# Minibinder replacements against Acidiphilium phosphoglycerate mutase

The target is phosphoglycerate mutase from Acidiphilium.

Target sequence: MASPPCPLALIRHPQPAIAAGLCYGRLDIGLTPAGHAAITPIIAQLAGHPATLVLTSPAQRCRILAEALGAARGIPVETDPRLQELDFGAWEGVAWNDVPRAALDAWAASPETFAPPGGESGAALLARVTAAYHDCLIQKRPAIIVSHGGPLRLLIALANGTRPDLLTPAPPLGSITLIADPARSMPAG

Starting minibinder: MRKEFTEEQLRKIEEAFIELYKKSGSQDVKNAYILANMVDDDDQAYAIYKIYLTPEELEKLEEKAR

Predicted structure:
């Protein structure tokens, strides 16, 4: 017999509380009032899901939702720093209009290998997200995973057995992606 | 005002980028698409669009996404 399925529910945090046009990934921001208001409907949508734990990015915008889910369901919440958004390093909190154009162009030319100063590359993001996904499957614990746009586009591809791609659009803020039987084999990436 | 795109709007935006790039072959259009997909929310993506796209290109993208 194949191993029993390990259903996953993959959630992108709701609306973050930050001014328009600013760069952020690791900058630890919370939720707007609209972001907070989205929590109750998300909990309701997941009422029948067989998850036995919540795995979350340590970012406030993820933890606020994850802790509410854990409390409503009576299940543990565990943080995994590998579920954090891309680290933008020195660009954190800087307006995008103030990032030098030459640096943006260099990033666009090599999104896998370029890292903002003091930050991380797309390849590093993919590596840590892939490791977190693999560990989740090894532990065979149906889970709700709360994370960010960058990790979630990669997690969804991994769970569907498709090649993760840094250029795939992220799911909408506050969205839930249900994966009943996450793929155990990783395609070449 | 913060930008939040629906899934349908995001699909239309992708189609708009394909059309813009087919017409012009612009590296700026390509760079906008690449970098907008590397950021965490639609507000940041929109900031990237404004950096790279001409006003005409941005207007076309906005019209498509409506």
């Amino acid at each position: 017999m194949a191993s029993p399925p390990c259903p996953l529910a993959l959630i992108r945090h709701p609306q973050p509380a930050i001014a328009a046009g600013l760069c952020y990934g690791r900058l630890d921001i919370g939720l707007t009032p609209a972001g907070h208001a989205a929590i109750t409907p998300i909990i309701a949508q997941l009422a029948g899901h067989p998850a036995t734990l919540v795995l979350t990015s340590p970012a406030q915008r993820c933890r606020i939702l994850a802790e509410a889910l854990g409390a409503a369901r009576g299940i543990p919440v565990e943080t995994d720093p590998r579920l954090q958004e891309l680290d933008f390093g020195a660009w954190e909190g800087v307006a995008w209009n103030d990032v030098p154009r030459a640096a943006l162009d260099a990033w666009a030319a090599s999104p896998e290998t370029f890292a903002p100063p003091g930050g991380e590359s797309g390849a590093a993001l993919l590596a840590r997200v892939t490791a977190a996904y693999h560990d989740c499957l090894i532990q065979k614990r149906p889970a709700i995973i709360v994370s960010h746009g960058g990790p979630l586009r990669l997690l969804i591809a991994l769970a569907n057995g498709t090649r993760p791609d840094l250029l795939t659009p992220a799911p909408p803020l506050g969205s839930i992606t249900l994966i009943a039987d996450p793929a155990r084999s990783m395609p070449a990436g | 005002m913060r930008k939040e795109f629906t899934e349908e709007q995001l699909r239309k935006i992708e189609e708009a980028f394909i059309e813009l790039y087919k017409k012009s072959g612009s590296q700026d259009v390509k760079n906008a698409y690449i970098l907008a997909n590397m950021v965490d929310d639609d507000d940041q993506a929109y900031a990237i669009y404004k950096i790279y796209l001409t006003p005409e290109e941005l207007e076309k993208l906005e019209e498509k996404a409506r």

Every structure and binding outcome here is a computed prediction, not a measurement.

## 1. Gln44→Met

Gln44→Met versus the starting design: the predicted advantage goes to the variant. In the binder's third helix, Gln44 lies against target Tyr24 and Trp96, hydrogen-bonding to the tyrosine's backbone and to the tryptophan. Methionine gives up those bonds, keeps both neighbors and also reaches target Cys23. A flexible, nonpolar side chain plausibly suits this aromatic patch. The variant becomes the running best.

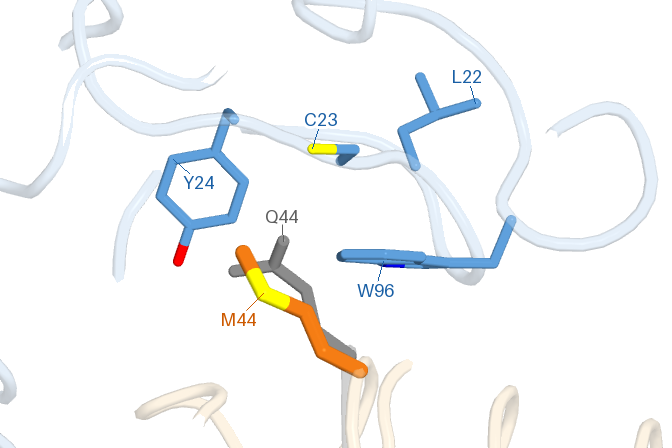
Gln44→Met beside target Cys23, Tyr24 and Trp96, with the old side chain gray, the new one orange and target residues blue. In every panel, a dashed line is a polar contact in that particular model; the discussion ignores those that don't recur across predictions.

## 2. Asp28→Leu

Applied to the running best, Asp28→Leu is predicted to disfavor binding. Asp28, in the binder's second helix, forms a salt bridge with target Arg101, whereas leucine only grazes that arginine. Losing the charge pair is the likely cost, and Asp28 stays.

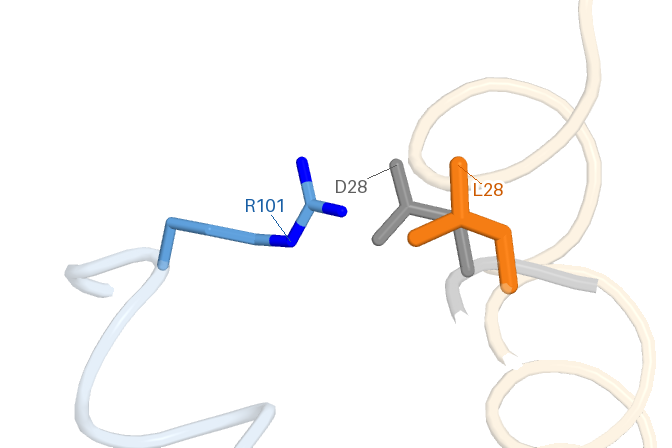
Asp28→Leu beside target Arg101.

## 3. Asp40→Tyr and Ala47→Ser

With Asp40→Tyr and Ala47→Ser in place, predicted binding rises. Asp40, in the loop between the binder's second and third helices, makes a salt bridge with target Arg12 but sits near the like charge of target Glu85. Tyrosine loses the bridge and keeps the backbone hydrogen bond to Arg12. It also bonds to the backbone of target Tyr24 and rests against target Glu85, Phe88, Gly149 and Gly150.

In the third helix, Ser47 touches target Trp96 as alanine did. Relief of charge repulsion could explain the gain, but neither replacement can be credited alone. Both enter the running best.

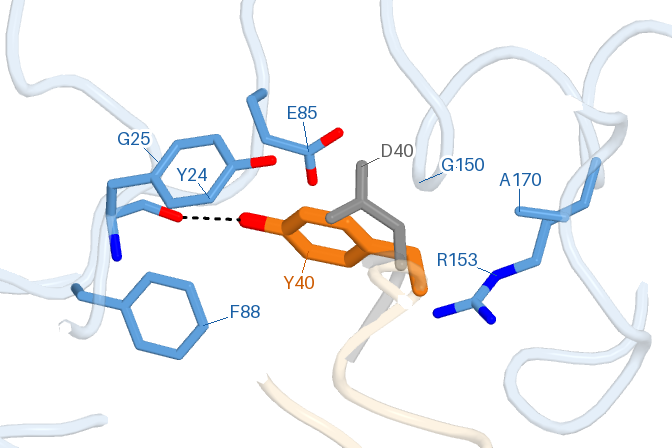
Asp40→Tyr among target Tyr24, Glu85, Phe88 and Gly150.

## 4. Lys50→Gln

Lys50→Gln versus the running best is a tie in predicted binding. At this position in the binder's third helix, neither side chain keeps a lasting contact with the target, so the charge seems to matter little. Lys50 stays.

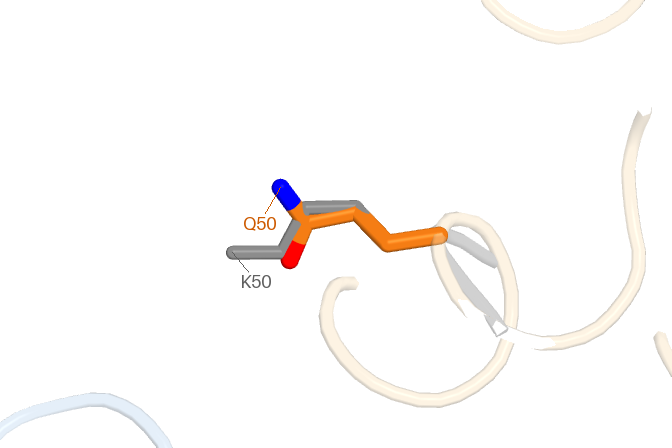
Lys50→Gln, with no target residue near enough to draw.

## 5. Met44→Ile and Ile51→Thr

Applied together to the running best, Met44→Ile and Ile51→Thr strongly disfavor modeled binding. Both lie in the binder's third helix. Ile44 still touches target Trp96 but no longer reaches Cys23 or Tyr24. Ile51 had rested on target Trp96 and Leu104, while the smaller, more polar threonine only brushes target Asn97, Arg101 and Leu104. Thinner hydrophobic packing is the probable cause, though the share of each replacement is unknown. Neither is kept.

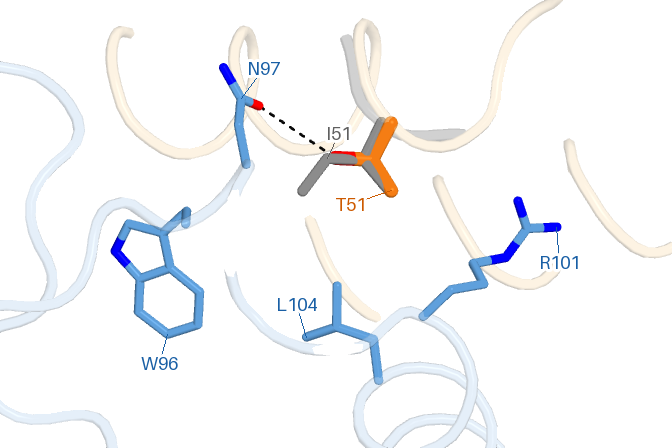
Ile51→Thr near target Trp96, Asn97, Arg101 and Leu104.

## 6. Leu61→Val

With Leu61→Val in place, computed binding stays level. The position belongs to the binder's fourth helix, and neither leucine nor valine steadily engages the target from there. The running best keeps Leu61.

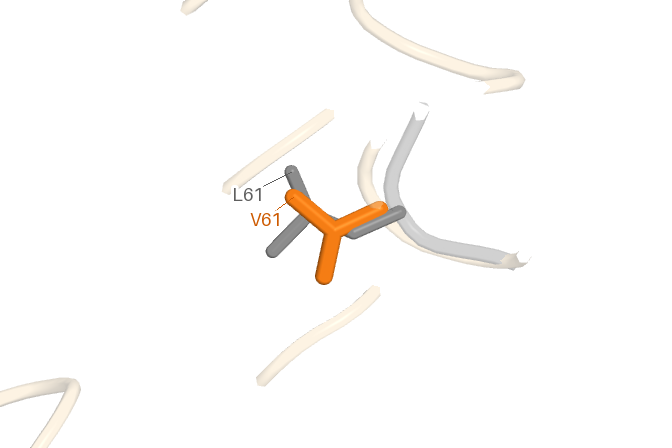
Leu61→Val, with no target residue close enough to show.

## 7. Asn37→Glu and Tyr40→Ala

Asn37→Glu with Tyr40→Ala, set against the running best, gives a predicted tie. In the binder's second helix, Glu37 preserves asparagine's backbone hydrogen bond to target Arg153 and its contact with target Leu167, and adds nearby Pro169. Ala40 retains the backbone bond to target Arg12 but loses the ring's contacts with target Tyr24, Glu85 and Phe88.

Meanwhile, binder Asp41 gains a salt bridge to Arg12. Either the gains offset the losses, or the ring contributes less than its contacts suggest. The pair is not carried forward.

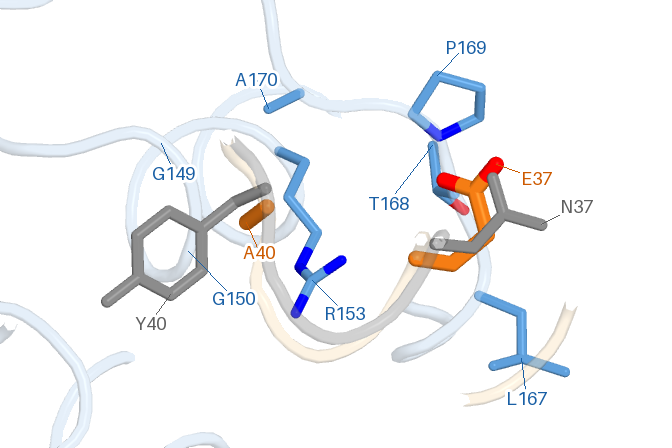
Tyr40→Ala and Asn37→Glu with target Gly149, Arg153, Leu167 and Pro169.

## 8. Ile48→Phe and Tyr52→Glu

Introduced into the running best, Ile48→Phe and Tyr52→Glu are predicted to weaken binding greatly. In the binder's third helix, Phe48 keeps isoleucine's contact with target Trp96 and adds Leu104. Tyr52 had lain against target Arg101 and Leu104 while hydrogen-bonding to the side chain and backbone of target Asp105.

Glutamate pairs with Arg101, but it gives up that packing and puts a negative charge beside Asp105. This looks like a poor trade, although the bulkier Phe48 may contribute too. Both are dropped.

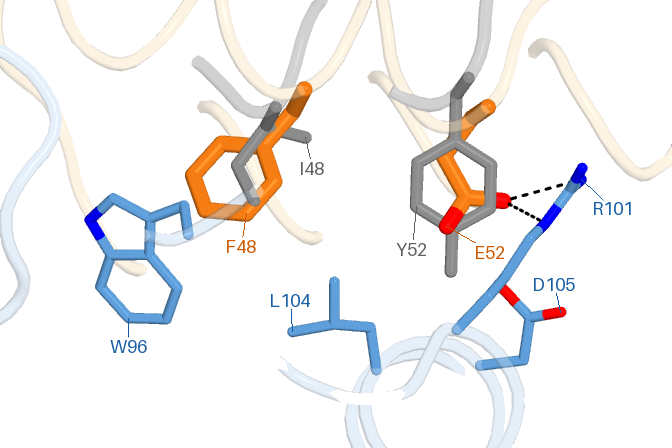
Tyr52→Glu and Ile48→Phe against target Trp96, Arg101, Leu104 and Asp105.

## 9. Tyr40→Lys

With Tyr40→Lys in the binder's loop, predicted binding holds steady. Lysine runs along the same target residues as the ring, Glu85, Phe88, Gly149 and Gly150, and exchanges the hydrogen bond to target Tyr24 for a salt bridge with Glu85. Binder Asp41 again pairs with target Arg12. The new charge pairs bring no net benefit, perhaps because stripping water from charged groups is costly. Tyr40 stays.

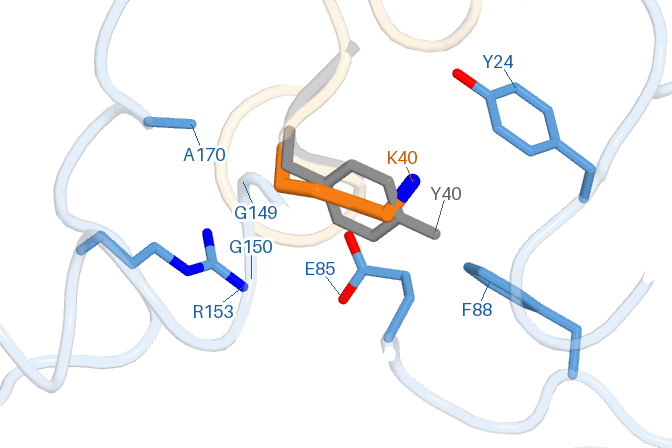
Tyr40→Lys among target Tyr24, Glu85, Phe88, Gly149 and Gly150.

## 10. Tyr40→Ser and Met44→Asn

Tyr40→Ser plus Met44→Asn versus the running best: neither side has a predicted advantage. Ser40 keeps the loop's bonds to target Arg12 and Tyr24, loses touch with target Phe88 and hydrogen-bonds to target Glu85. Asn44 abandons methionine's packing against target Cys23 and Tyr24, but bonds to target Trp96 and the backbone of Leu22. Polar contacts may be making up for lost packing in this combination. The running best is unchanged.

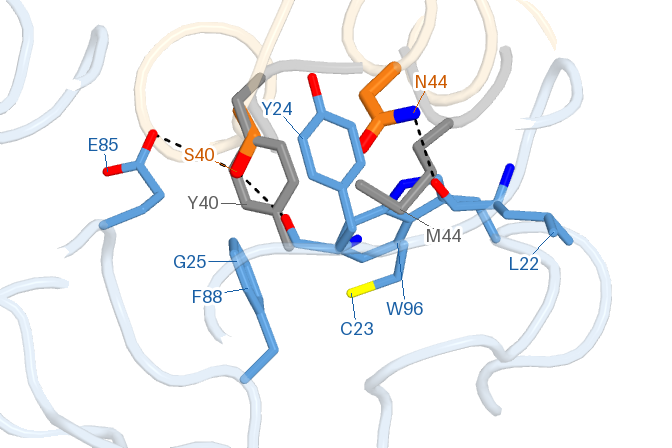
Tyr40→Ser and Met44→Asn near target Leu22, Tyr24, Glu85 and Trp96, with the old binder superposed on the new pose.

## 11. Leu35→Arg

Applied to the running best, Leu35→Arg heavily disfavors computed binding. From the binder's second helix, Leu35 fits against a nonpolar patch formed by target Leu104, Trp107 and Ala108. Arginine still touches Leu104 and Ala108, and even bonds to the Leu104 backbone, but loses Trp107. That bond probably cannot repay the lost aromatic contact and the cost of putting a charge on a greasy surface. Leu35 is retained.

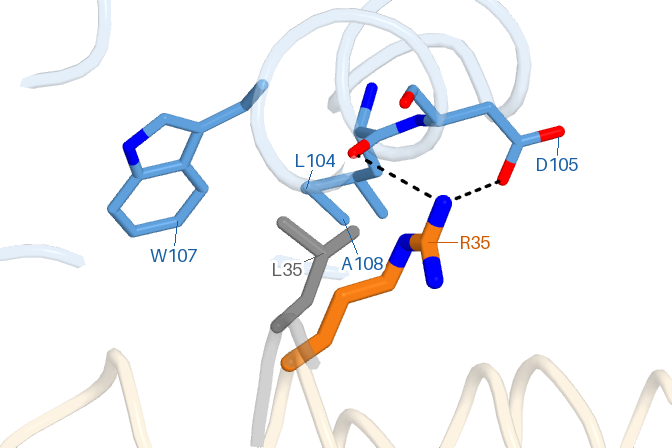
Leu35→Arg against target Leu104, Trp107 and Ala108.

## 12. Asn37→Leu

With Asn37→Leu in place, modeled binding is about the same. Both residues touch target Leu167 and hydrogen-bond to target Arg153 through the binder's backbone. Such a bond needs no particular side chain, which may explain the tolerance here. Asn37 stays.

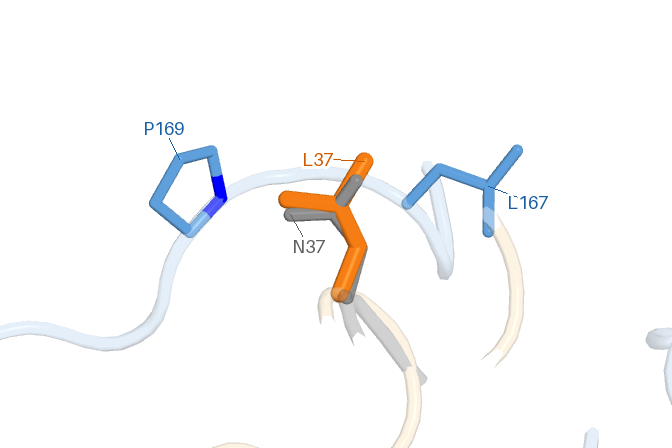
Asn37→Leu beside target Leu167 and Pro169.

## 13. Ile34→Arg and Asp43→Asn

Ile34→Arg with Asp43→Asn versus the running best: the predicted advantage lies with the running best. In the binder's second helix, Ile34 sits against target Ala108, while arginine bonds to that residue's backbone and leans on target Leu167. In the third helix, Asn43 stays against target Ala20 but lacks aspartate's hydrogen bond to the backbone of target Gly21. Either change could account for the decline, and neither is adopted.

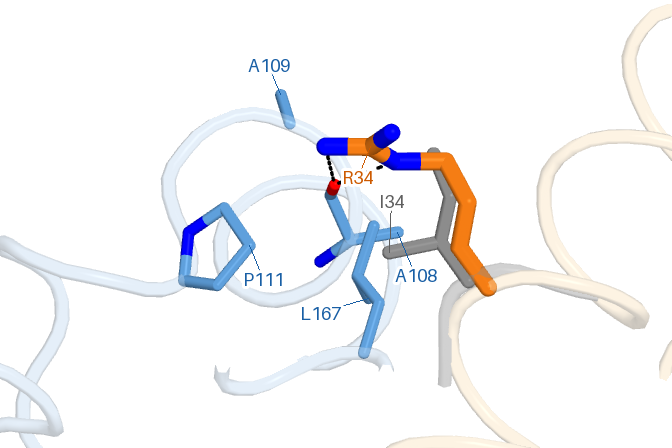
Ile34→Arg near target Ala108, Pro111 and Leu167.

## 14. Leu35→Tyr and Met44→Tyr

Made in the running best, Leu35→Tyr and Met44→Tyr sharply disfavor predicted binding. Leu35 had contacted target Leu104, Trp107 and Ala108, and Met44 target Cys23, Tyr24 and Trp96. The variant cannot be placed reliably on the target, so there are no trustworthy new contacts to explain the result. Crowding by one or both rings is only a guess. Leu35 and Met44 remain.

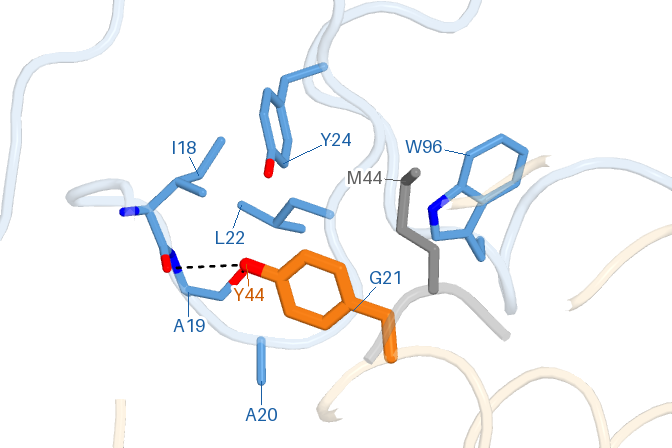
Met44→Tyr with target Gly21, Leu22, Tyr24 and Trp96.

## 15. Met38→Gly and Ile51→Leu

With Met38→Gly and Ile51→Leu in place, expected binding falls. Met38, late in the binder's second helix, reaches target Trp107, Pro111, Leu166 and Leu167. Glycine keeps only the backbone bond to target Arg153, and it also tends to destabilize helices. Leu51 stays on target Trp96 but trades target Leu104 for contact with Asn97 and a backbone bond to Arg101. The missing methionine is the natural suspect, though it is not tested alone. Both replacements are discarded.

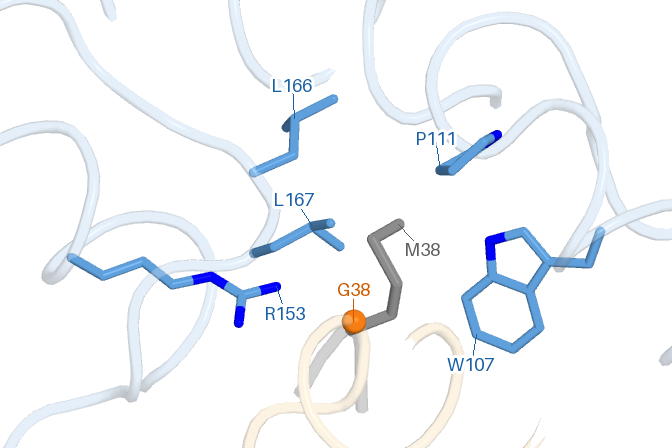
Met38→Gly among target Trp107, Pro111, Arg153, Leu166 and Leu167.

## 16. Tyr40→Gly

Tyr40→Gly against the running best comes out even in predicted binding. Glycine retains only the backbone hydrogen bond to target Arg12, and binder Asp41 once more gains a salt bridge to that arginine, possibly compensating. The ring therefore appears dispensable, so the gain in variant 3 may reflect the removal of aspartate or the arrival of Ser47.

Binder Arg2 also loses its contacts with target Ile18 and Ala19. That happens in ties and setbacks alike, so it explains little. Tyr40 stays.

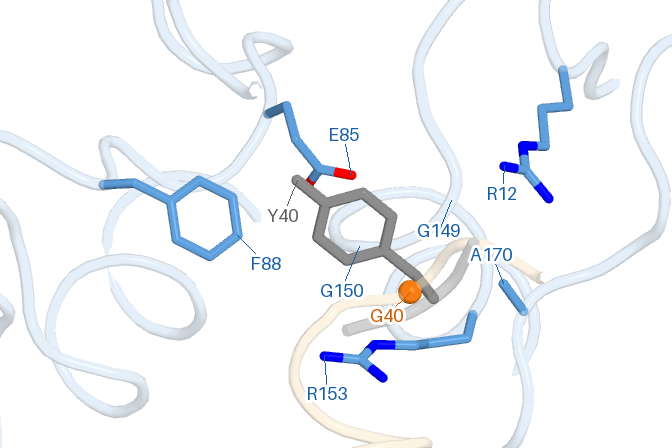
Tyr40→Gly near target Arg12, Glu85, Phe88 and Gly149.

## The overall best and what the target wants

The overall best is variant 3, which carries Gln44→Met, Asp40→Tyr and Ala47→Ser. It has a confidently modeled interface and is predicted to bind far better than the starting design.

Final sequence: MRKEFTEEQLRKIEEAFIELYKKSGSQDVKNAYILANMVYDDDMAYSIYKIYLTPEELEKLEEKAR

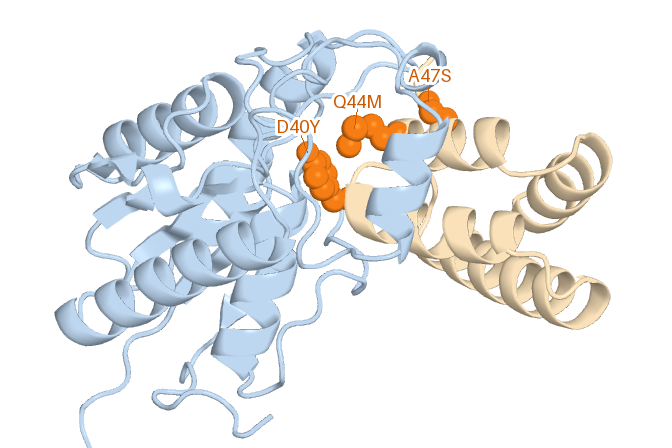
The final complex, with the target pale blue, the binder pale orange and side chains that differ from the start as orange spheres.

The predictions favor a nonpolar binder face covering target Trp96, Leu104, Trp107 and Ala108. The clearest case is leucine at binder position 35. Binder Ile34, Met38, Ile48 and Ile51 extend that face, although the evidence for them comes only from paired replacements. At binder position 44, methionine spanning target Cys23, Tyr24 and Trp96 is favored over glutamine, while asparagine is tolerated alongside Ser40.

Around this core, the predictions favor an acidic residue at binder position 28 to meet target Arg101. Paired replacements also support keeping binder Tyr52 bonded to target Asp105, and binder Asp43 bonded to target Gly21. Binder positions 37 and 40 hold target Arg153 and Arg12 through the backbone and accept varied side chains, though aspartate at 40, close to target Glu85, is probably best avoided. The replacements tried away from the interface, at binder positions 50 and 61, offer no predicted gain.

Above all, the predictions argue against a charged side chain at binder position 35, and against combinations that strip packing from the nonpolar face, put large rings at both 35 and 44, or bring an acid up against target Asp105.